The target was a thioredoxin family protein from Actinomycetota: MSQTVITVFSRHGCHLCDVAVETLESMKVELDYSIDIKYIDGDAELENLYGEQVPVTQIDGEHHDFWRVDPERFRACLERHRQRQ

The starting binder was an antibody Fv: VH: EVQLVESGGGLVQPGGSLKLSCAASGFIFRYKPINWVRQAPGKGLEWVARIETKPFGYDTYYADSVKDRFTISRDDSKNTAYLQMNNLKTEDTAVYYCARLGPKISKSLAYWGQGTLVTVSS VL: QTVVTQEPSLTVSPGGTVTLTCGSSTGAITTDDLANWVQQKPGQAPRGLIGSTKYRASGTPARFSGSLLGGKAALTLSGVQPEDEAEYYCLLVAPRSMVFGGGTKLTVL

Predicted structure:
């Protein structure tokens, strides 16, 4: 019933983050998910947790990857995630 | 001041084992991935292994040349990373460095320790 | 597997300008390859100079600059000093692997 949510931890001015989001947007309609961007800027806890790994991508809150989104790997991981539900 | 201090190197016979340690200070260790890099005598740098932080499941990554023989680990309560090396070969002879490596080094940088020598010979 | 290629050696006069390059066997290097540059002087531990293609590490002299050039990562030294004589390694950074180039020996004559 609920749509899959892809969370991206990001930072303003982050080129890698922009590329990762663009990659996820390119598959969004086909693969039927929403994208939730969480900016870590100015949040000391999030900066400590993710600051060196942004962009950090999660599929329904479970860790997927960091620094980039590989479309083939993402499709495979999303499929496995949905089969386990 | 950021410091990484390697220890545990020495002379070992082929097929033997060693465990290296990397003691860290001057930064919040639990937030930083740790890498091992080696340099054989007269040769270039070769990345060996990386261990991620707790939010990333402490995931580990290895160069193909050491996969299944080496195990990287960390103890965040001791600010220390480790490299367990099993079934050592003569080609594993190198200075082993502990390093912080990453995509951006705008803060404290990719700091390297001074290294610890591992010699594998019969 | 990815092979990272650098010039084996380069020579430059003091005060001169030299550009070191770093190429990848898998194709053109982009900002996504997160190129780092590492300096190692004889008998010393390595140290980071440049991260994420162009960002100087703290303590890196302004004469060092990083860029992308013709599908390669590039390290340019302008106004080279004698203490810049060293070996320079390119490092490409990915989530599951990191690959060093073979290193460039820079001689300052």
């Amino acid at each position: 019933m609920s749509q899959t949510v892809i969370t991206v931890f990001s930072r303003h001015g982050c080129h890698l983050c922009d590329v990762a989001v663009e990659t996820l947007e390119s598959m969004k309609v086909e693969l039927d998910y929403s994208i939730d961007i969480k900016y870590i800027d100015g949040d000391a806890e999030l900066e400590n947790l993710y600051g060196e790994q942004v962009p950090v991508t999660q599929i329904d809150g479970e860790h997927h990857d960091f620094w980039r989104v590989d479309p083939e790997r993402f499709r495979a991981c999303l499929e496995r995630h949905r089969q386990r539900q | 001041e950021v410091q990484l201090v390697e220890s545990g190197g020495g002379l070992v016979q082929p097929g033997g084992s060693l465990k290296l340690s990397c003691a860290a200070s001057g930064f919040i260790f639990r937030y930083k991935p740790i890498n091992w890099v080696r340099q054989a005598p007269g040769k270039g740098l070769e990345w060996v292994a990386r261990i991620e932080t707790k939010p990333f499941g402490y995931d580990t990554y290895y160069a193909d040349s050491v996969k299944d023989r080496f195990t990287i680990s960390r103890d965040d309560s001791k600010n220390t990373a480790y490299l367990q090396m099993n079934n050592l070969k003569t080609e594993d002879t190198a200075v082993y460095y502990c390093a912080r490596l990453g995509p951006k080094i705008s803060k404290s940088l990719a700091y390297w320790g001074q290294g610890t020598l591992v010699t594998v010979s019969s | 597997q990815t092979v990272v290629t650098q010039e084996p050696s380069l020579t430059v006069s003091p005060g001169g300008t030299v550009t070191l390059t770093c190429g990848s066997s898998t194709g053109a290097i982009t900002t996504d390859d997160l190129a780092n540059w590492v300096q190692q002087k004889p008998g010393q531990a390595p140290r980071g100079l440049i991260g994420s293609t162009k960002y100087r590490a703290s303590g890196t002299p302004a004469r060092f600059s990083g860029s992308l050039l013709g599908g390669k990562a590039a390290l340019t030294l302008s106004g080279v000093q004698p203490e810049d004589e060293a070996e320079y390694y390119c490092l490409l950074v990915a989530p599951r692997s990191m690959v060093f180039g073979g290193g460039t020996k820079l001689t300052v004559l």

The site comprised a helical stretch of the target from Glu45 to Gln53, strand residues Val56, His63, Asp65 and Phe66, loop residues Trp67 and Arg68, and a helix bearing His15, Leu16 and Val19. Arg11, Val54 and Arg73 completed it.

Binder residues are marked HC (heavy chain) or LC (light chain) and numbered sequentially along each chain; unmarked residues belong to the target. All structures and binding outcomes came from computed models of the complex, and none was measured.

## Candidate 1: LC 32 and 96

Mutating LC aspartate 32 to leucine and LC arginine 96 to alanine left predicted binding unchanged from the starting design, which remained the incumbent. LC Leu32 kept the backbone hydrogen bond to Arg68 and rested against Val19 instead of Leu16. LC Ala96 gave up a salt bridge to Asp65 but also removed a positive charge near Arg73, effects that may have cancelled.

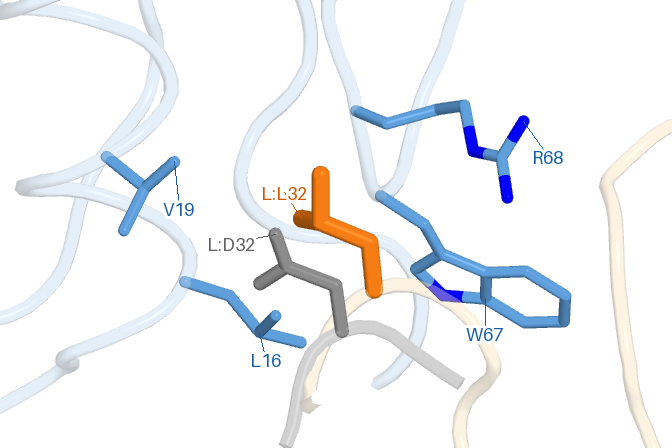
LC aspartate 32 (gray) to leucine (orange), with target Leu16, Val19, Trp67 and Arg68 in blue. Dashes in these pictures mark polar contacts in a single prediction; the text goes by what most predictions agree on, which may be fewer bonds.

## Candidate 2: LC 31

LC threonine 31 to leucine was computed to be neutral and was not kept. A hydrogen bond to His15 gave way to packing against the same residue, apparently an even trade.

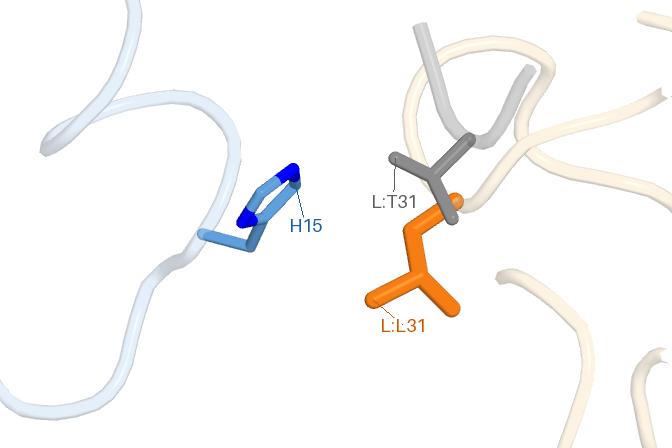
LC threonine 31 to leucine, beside target His15.

## Candidate 3: HC 31

HC tyrosine 31 to aspartate underperformed in silico. The tyrosine, in CDR-H1, had lain against Asn48, and the variant could not be placed reliably. A carboxylate may be poorly suited to a helix already carrying Glu45, Glu47 and Glu52.

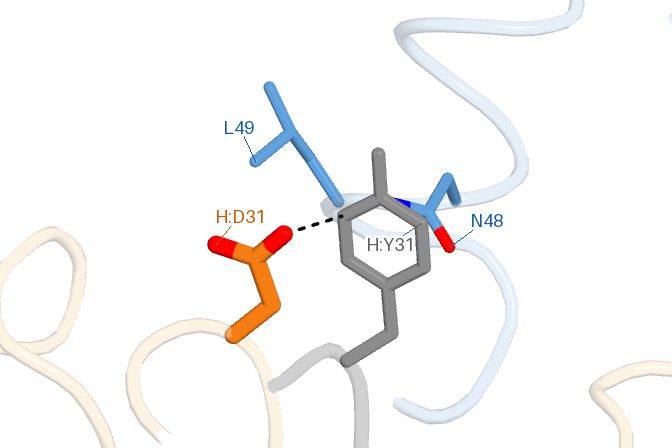
HC tyrosine 31 to aspartate, with target Asn48 and Leu49.

## Candidate 4: HC 100

With HC arginine 100 to proline, predicted binding was weaker, and the modelled pose was uncertain. Proline cannot reproduce the arginine's salt bridge to Glu52, and its ring may also have distorted CDR-H3.

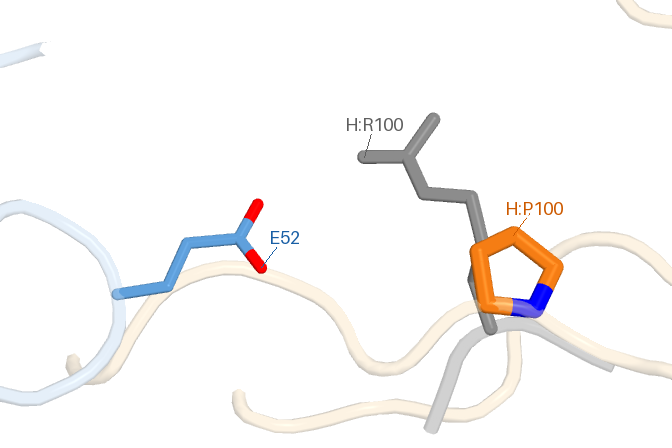
HC arginine 100 to proline near target Glu52, with the variant laid onto the earlier design's pose.

## Candidate 5: HC 33

HC proline 33 to phenylalanine outperformed the incumbent by a wide margin in silico and replaced it. Where the proline had only grazed Glu52 and Gln53, the phenyl ring packed against Gln53 and Phe66, probably filling underused space. HC Tyr31 gained a hydrogen bond to Glu45 and HC Pro55 reached Leu49, although HC Glu52 lost its contacts with Gln53 and Phe66.

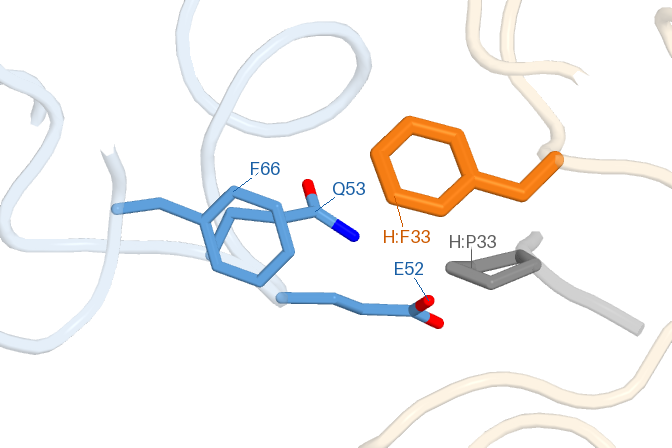
HC proline 33 to phenylalanine, with target Glu52, Gln53 and Phe66.

## Candidate 6: HC 56

HC phenylalanine 56 to leucine sharply reduced predicted binding. This CDR-H2 ring had touched Tyr50, Gln53, Val56, His63 and Phe66, spanning helix and strands. The variant yielded no dependable pose, suggesting that a smaller aliphatic side chain could not replace the broad aromatic face.

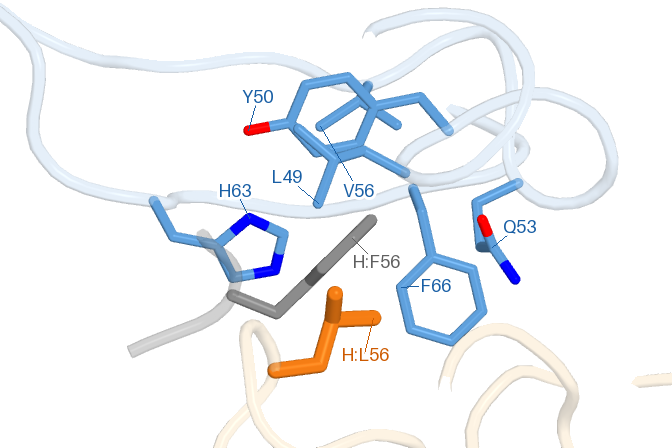
HC phenylalanine 56 to leucine, among target Tyr50, Gln53, Val56, His63 and Phe66.

## Candidate 7: HC 31

HC tyrosine 31 to asparagine matched the incumbent in silico without displacing it. The amide stayed against Asn48 and Leu49 and hydrogen-bonded to Asn48 instead of Glu45. HC Ile28 and HC Lys32 also engaged Asn48, perhaps compensating for the missing ring.

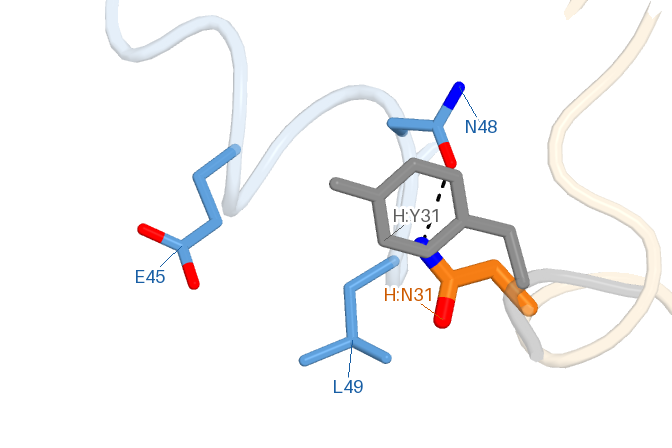
HC tyrosine 31 to asparagine, with target Glu45, Asn48 and Leu49.

## Candidate 8: LC 93

LC valine 93 to leucine improved predicted binding and was carried forward. This CDR-L3 residue still lay against Trp67 and added a backbone hydrogen bond to Arg68. Elsewhere, HC Lys32 packing and the HC Arg100 salt bridge were regained at Glu52, while HC Pro103 left Trp67. The longer side chain may have seated the whole Fv slightly differently.

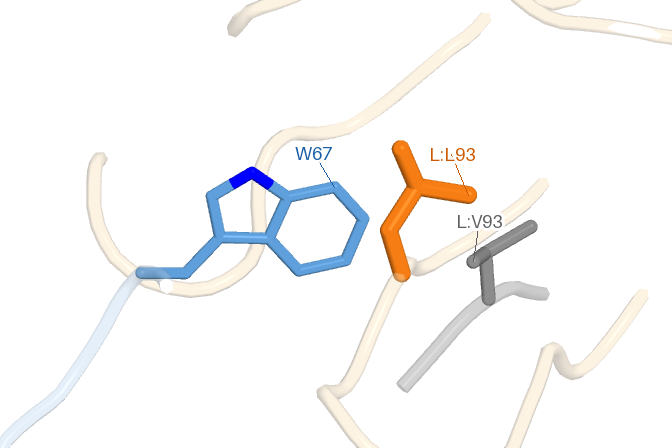
LC valine 93 to leucine, beside target Trp67.

## Candidate 9: HC 57 and LC 34

With HC glycine 57 to asparagine and LC leucine 34 to isoleucine, predicted binding was stronger, and both joined the incumbent. HC Asn57 brushed His63, where glycine had made no consistent contact, and LC Ile34 retained the packing against Leu16 and Trp67. LC Thr31 and LC Asp32 gained hydrogen bonds to His15, while LC Leu93 lost its bond to Arg68. Neither mutation was tested alone, so the credit could not be divided.

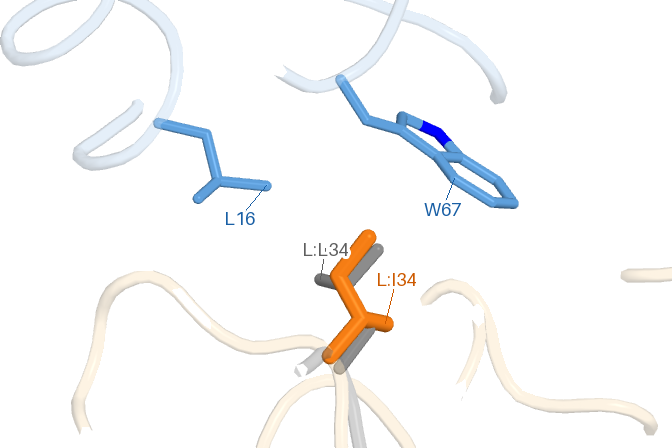
LC leucine 34 to isoleucine, with target Leu16 and Trp67.

## Candidate 10: LC 95

LC proline 95 to aspartate was computed to be strongly unfavorable. Packing against Arg68 became a backbone hydrogen bond, with no salt bridge despite the opposite charges. Some contacts formed elsewhere, but the CDR-L1 hydrogen bonds to His15 disappeared. Proline's rigidity may have helped position the light-chain loops.

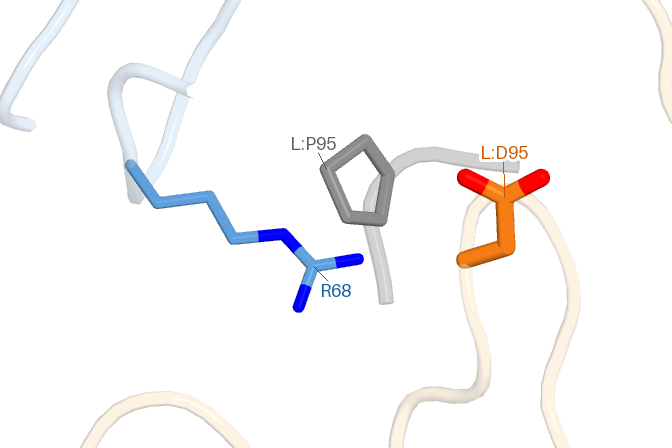
LC proline 95 to aspartate near target Arg68, with the old binder laid onto the new pose.

## Candidate 11: HC 31 and 101

Combining HC tyrosine 31 to lysine with HC leucine 101 to aspartate made predicted binding much weaker and left the pose unresolved. The tyrosine had engaged Glu45, Asn48 and Leu49, and the leucine had rested on Trp67. Placing a charge against that indole was plausibly costly, but either mutation could have been responsible.

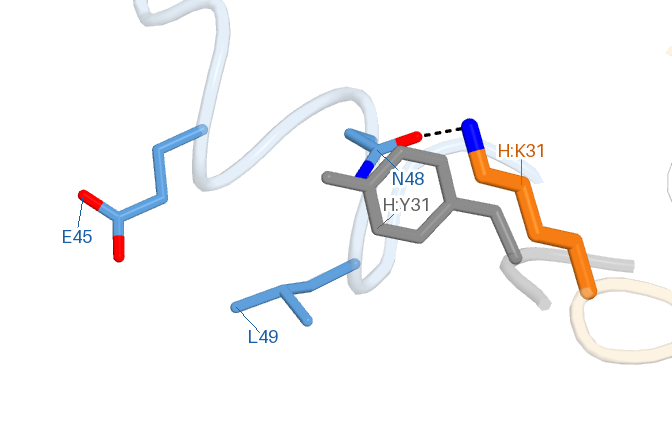
HC tyrosine 31 to lysine, with target Glu45, Asn48 and Leu49.

## Candidate 12: HC 31 and 33

HC tyrosine 31 to tryptophan, paired with HC phenylalanine 33 to tyrosine, greatly underperformed in silico. HC Trp31 kept only Asn48, and HC Tyr33 held Gln53 but exchanged Phe66 for Trp67. HC Pro55 lost Tyr50 and HC Leu101 lost Trp67. Added bulk at either position may have disturbed a close fit.

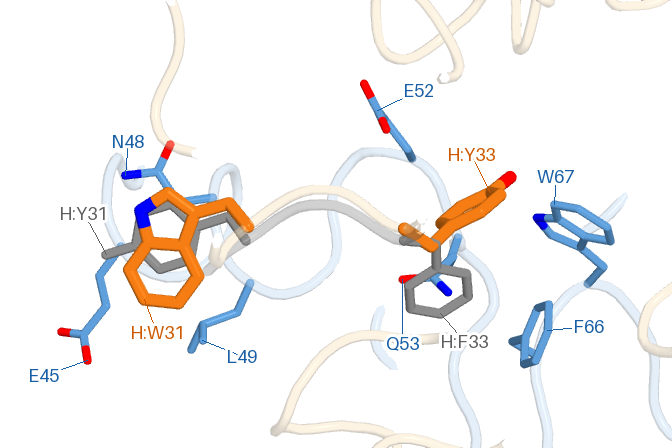
HC tyrosine 31 to tryptophan and HC phenylalanine 33 to tyrosine, with target residues including Asn48, Gln53, Phe66 and Trp67.

## Candidate 13: HC 32 and LC 33

After HC lysine 32 to arginine and LC aspartate 33 to asparagine, predicted binding was unchanged and the incumbent stood. Arginine preserved the packing and salt bridge with Glu52, while the LC mutation removed only a glancing contact with Arg68.

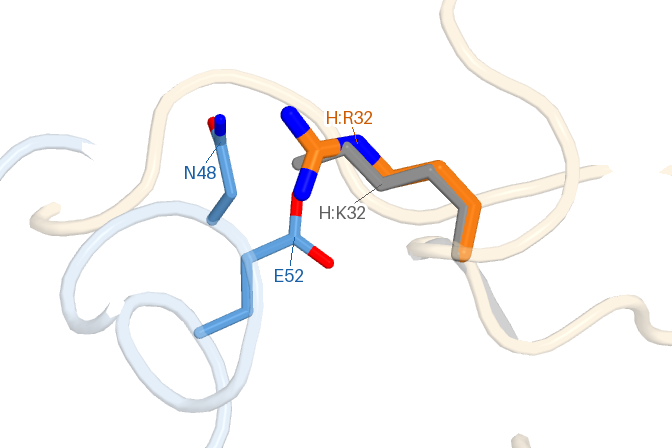
HC lysine 32 to arginine, with target Asn48 and Glu52.

## Candidate 14: HC 50

HC arginine 50 to isoleucine made no appreciable difference in silico and was set aside. The arginine had scarcely reached Phe66, and isoleucine made no lasting contact, so little seemed to depend on this side chain.

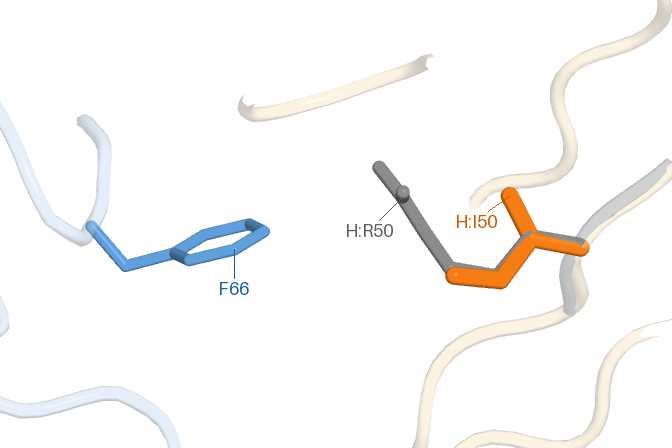
HC arginine 50 to isoleucine, near target Phe66.

## Candidate 15: HC 31

HC tyrosine 31 to serine was computed to be neutral, so tyrosine stayed. Serine lost the Glu45 hydrogen bond but still touched Asn48 and Leu49. As in the asparagine variant, HC Ile28 and HC Lys32 picked up contacts with Asn48, possibly offsetting the loss.

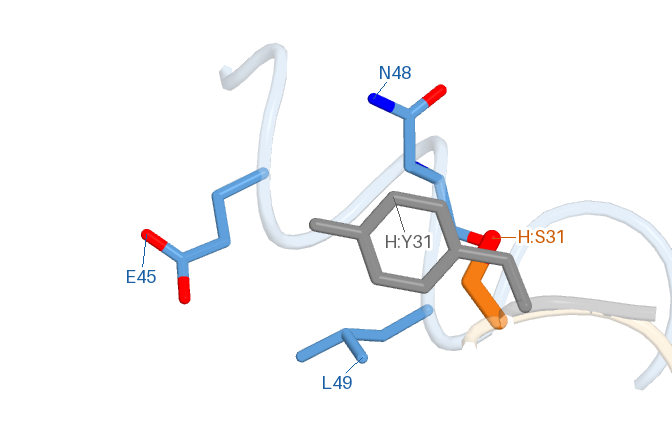
HC tyrosine 31 to serine, with target Glu45, Asn48 and Leu49.

## Candidate 16: HC 32

On its own, HC lysine 32 to arginine ran level with the incumbent in silico and was not adopted. Both side chains packed against Glu52 and formed a salt bridge with it, suggesting that either cation would serve.

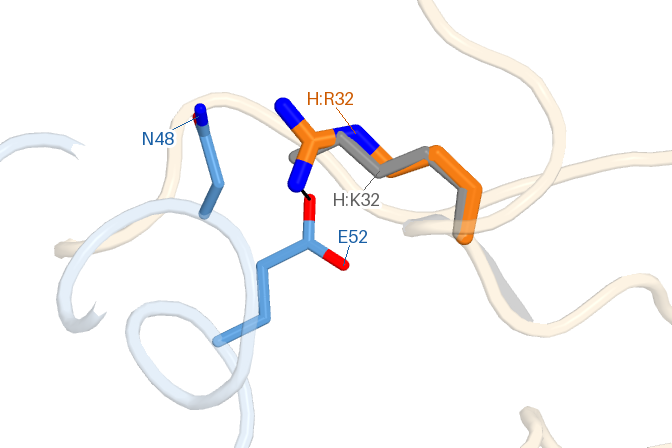
HC lysine 32 to arginine, beside target Asn48 and Glu52.

## Candidate 17: HC 101 and LC 96

HC leucine 101 to arginine together with LC arginine 96 to serine reduced predicted binding. HC Arg101 kept Trp67 and hydrogen-bonded to Gln53 and the Glu52 backbone, but HC Arg100 lost its salt bridge to Glu52, perhaps through competition between adjacent cations. LC Ser96 lost Asp65 and Arg73. A similar loss was tolerated in candidate 1, which pointed toward HC 101 as the cause without isolating it.

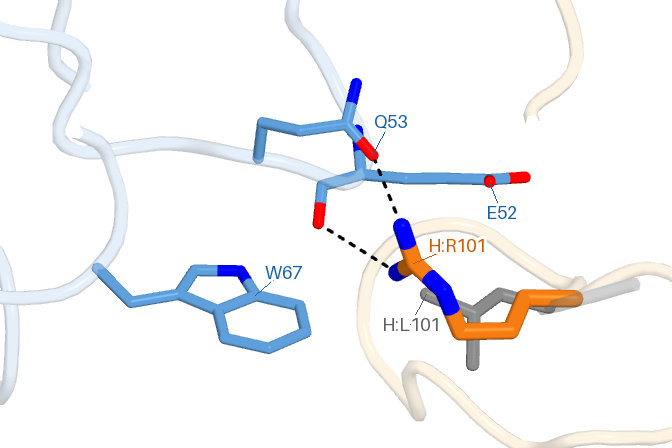
HC leucine 101 to arginine, with target Glu52, Gln53 and Trp67.

## The final design

Candidate 9 was the best overall, with a confidently modelled interface and much stronger predicted binding than the start. It carried HC proline 33 to phenylalanine, HC glycine 57 to asparagine, LC leucine 34 to isoleucine and LC valine 93 to leucine.

Its sequence was: VH: EVQLVESGGGLVQPGGSLKLSCAASGFIFRYKFINWVRQAPGKGLEWVARIETKPFNYDTYYADSVKDRFTISRDDSKNTAYLQMNNLKTEDTAVYYCARLGPKISKSLAYWGQGTLVTVSS VL: QTVVTQEPSLTVSPGGTVTLTCGSSTGAITTDDIANWVQQKPGQAPRGLIGSTKYRASGTPARFSGSLLGGKAALTLSGVQPEDEAEYYCLLLAPRSMVFGGGTKLTVL

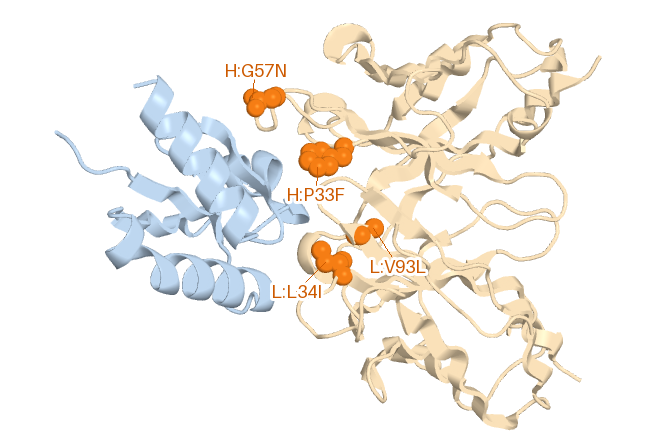
The final complex, with the target pale blue, the binder pale orange and side chains that differ from the start as orange spheres.

## What the target wants

The predictions favored an aromatic and aliphatic core. Phenylalanines at HC 33 and HC 56 met Gln53 and Phe66, the latter ring also reaching Tyr50, Val56 and His63. Around Trp67, leucine was preferred to valine at LC 93, alongside LC Ile34 and HC Leu101, and proline at LC 95 suited Arg68.

Around that core, the favored design set cations against the acidic helix: HC Arg100 and lysine or arginine at HC 32 for Glu52, and HC Lys104 for Glu47. Polar LC Thr31 and LC Asp32 bonded to His15, although earlier candidates tolerated leucine at either. HC 31 accepted neutral polar residues (tyrosine, asparagine or serine), and HC 50 accepted isoleucine.

The predictions argued against leucine at HC 56, proline at HC 100, and aspartate at HC 31 or LC 95. On the less certain evidence of paired mutations, they also disfavored either charge at HC 101, lysine or tryptophan at HC 31, and tyrosine at HC 33.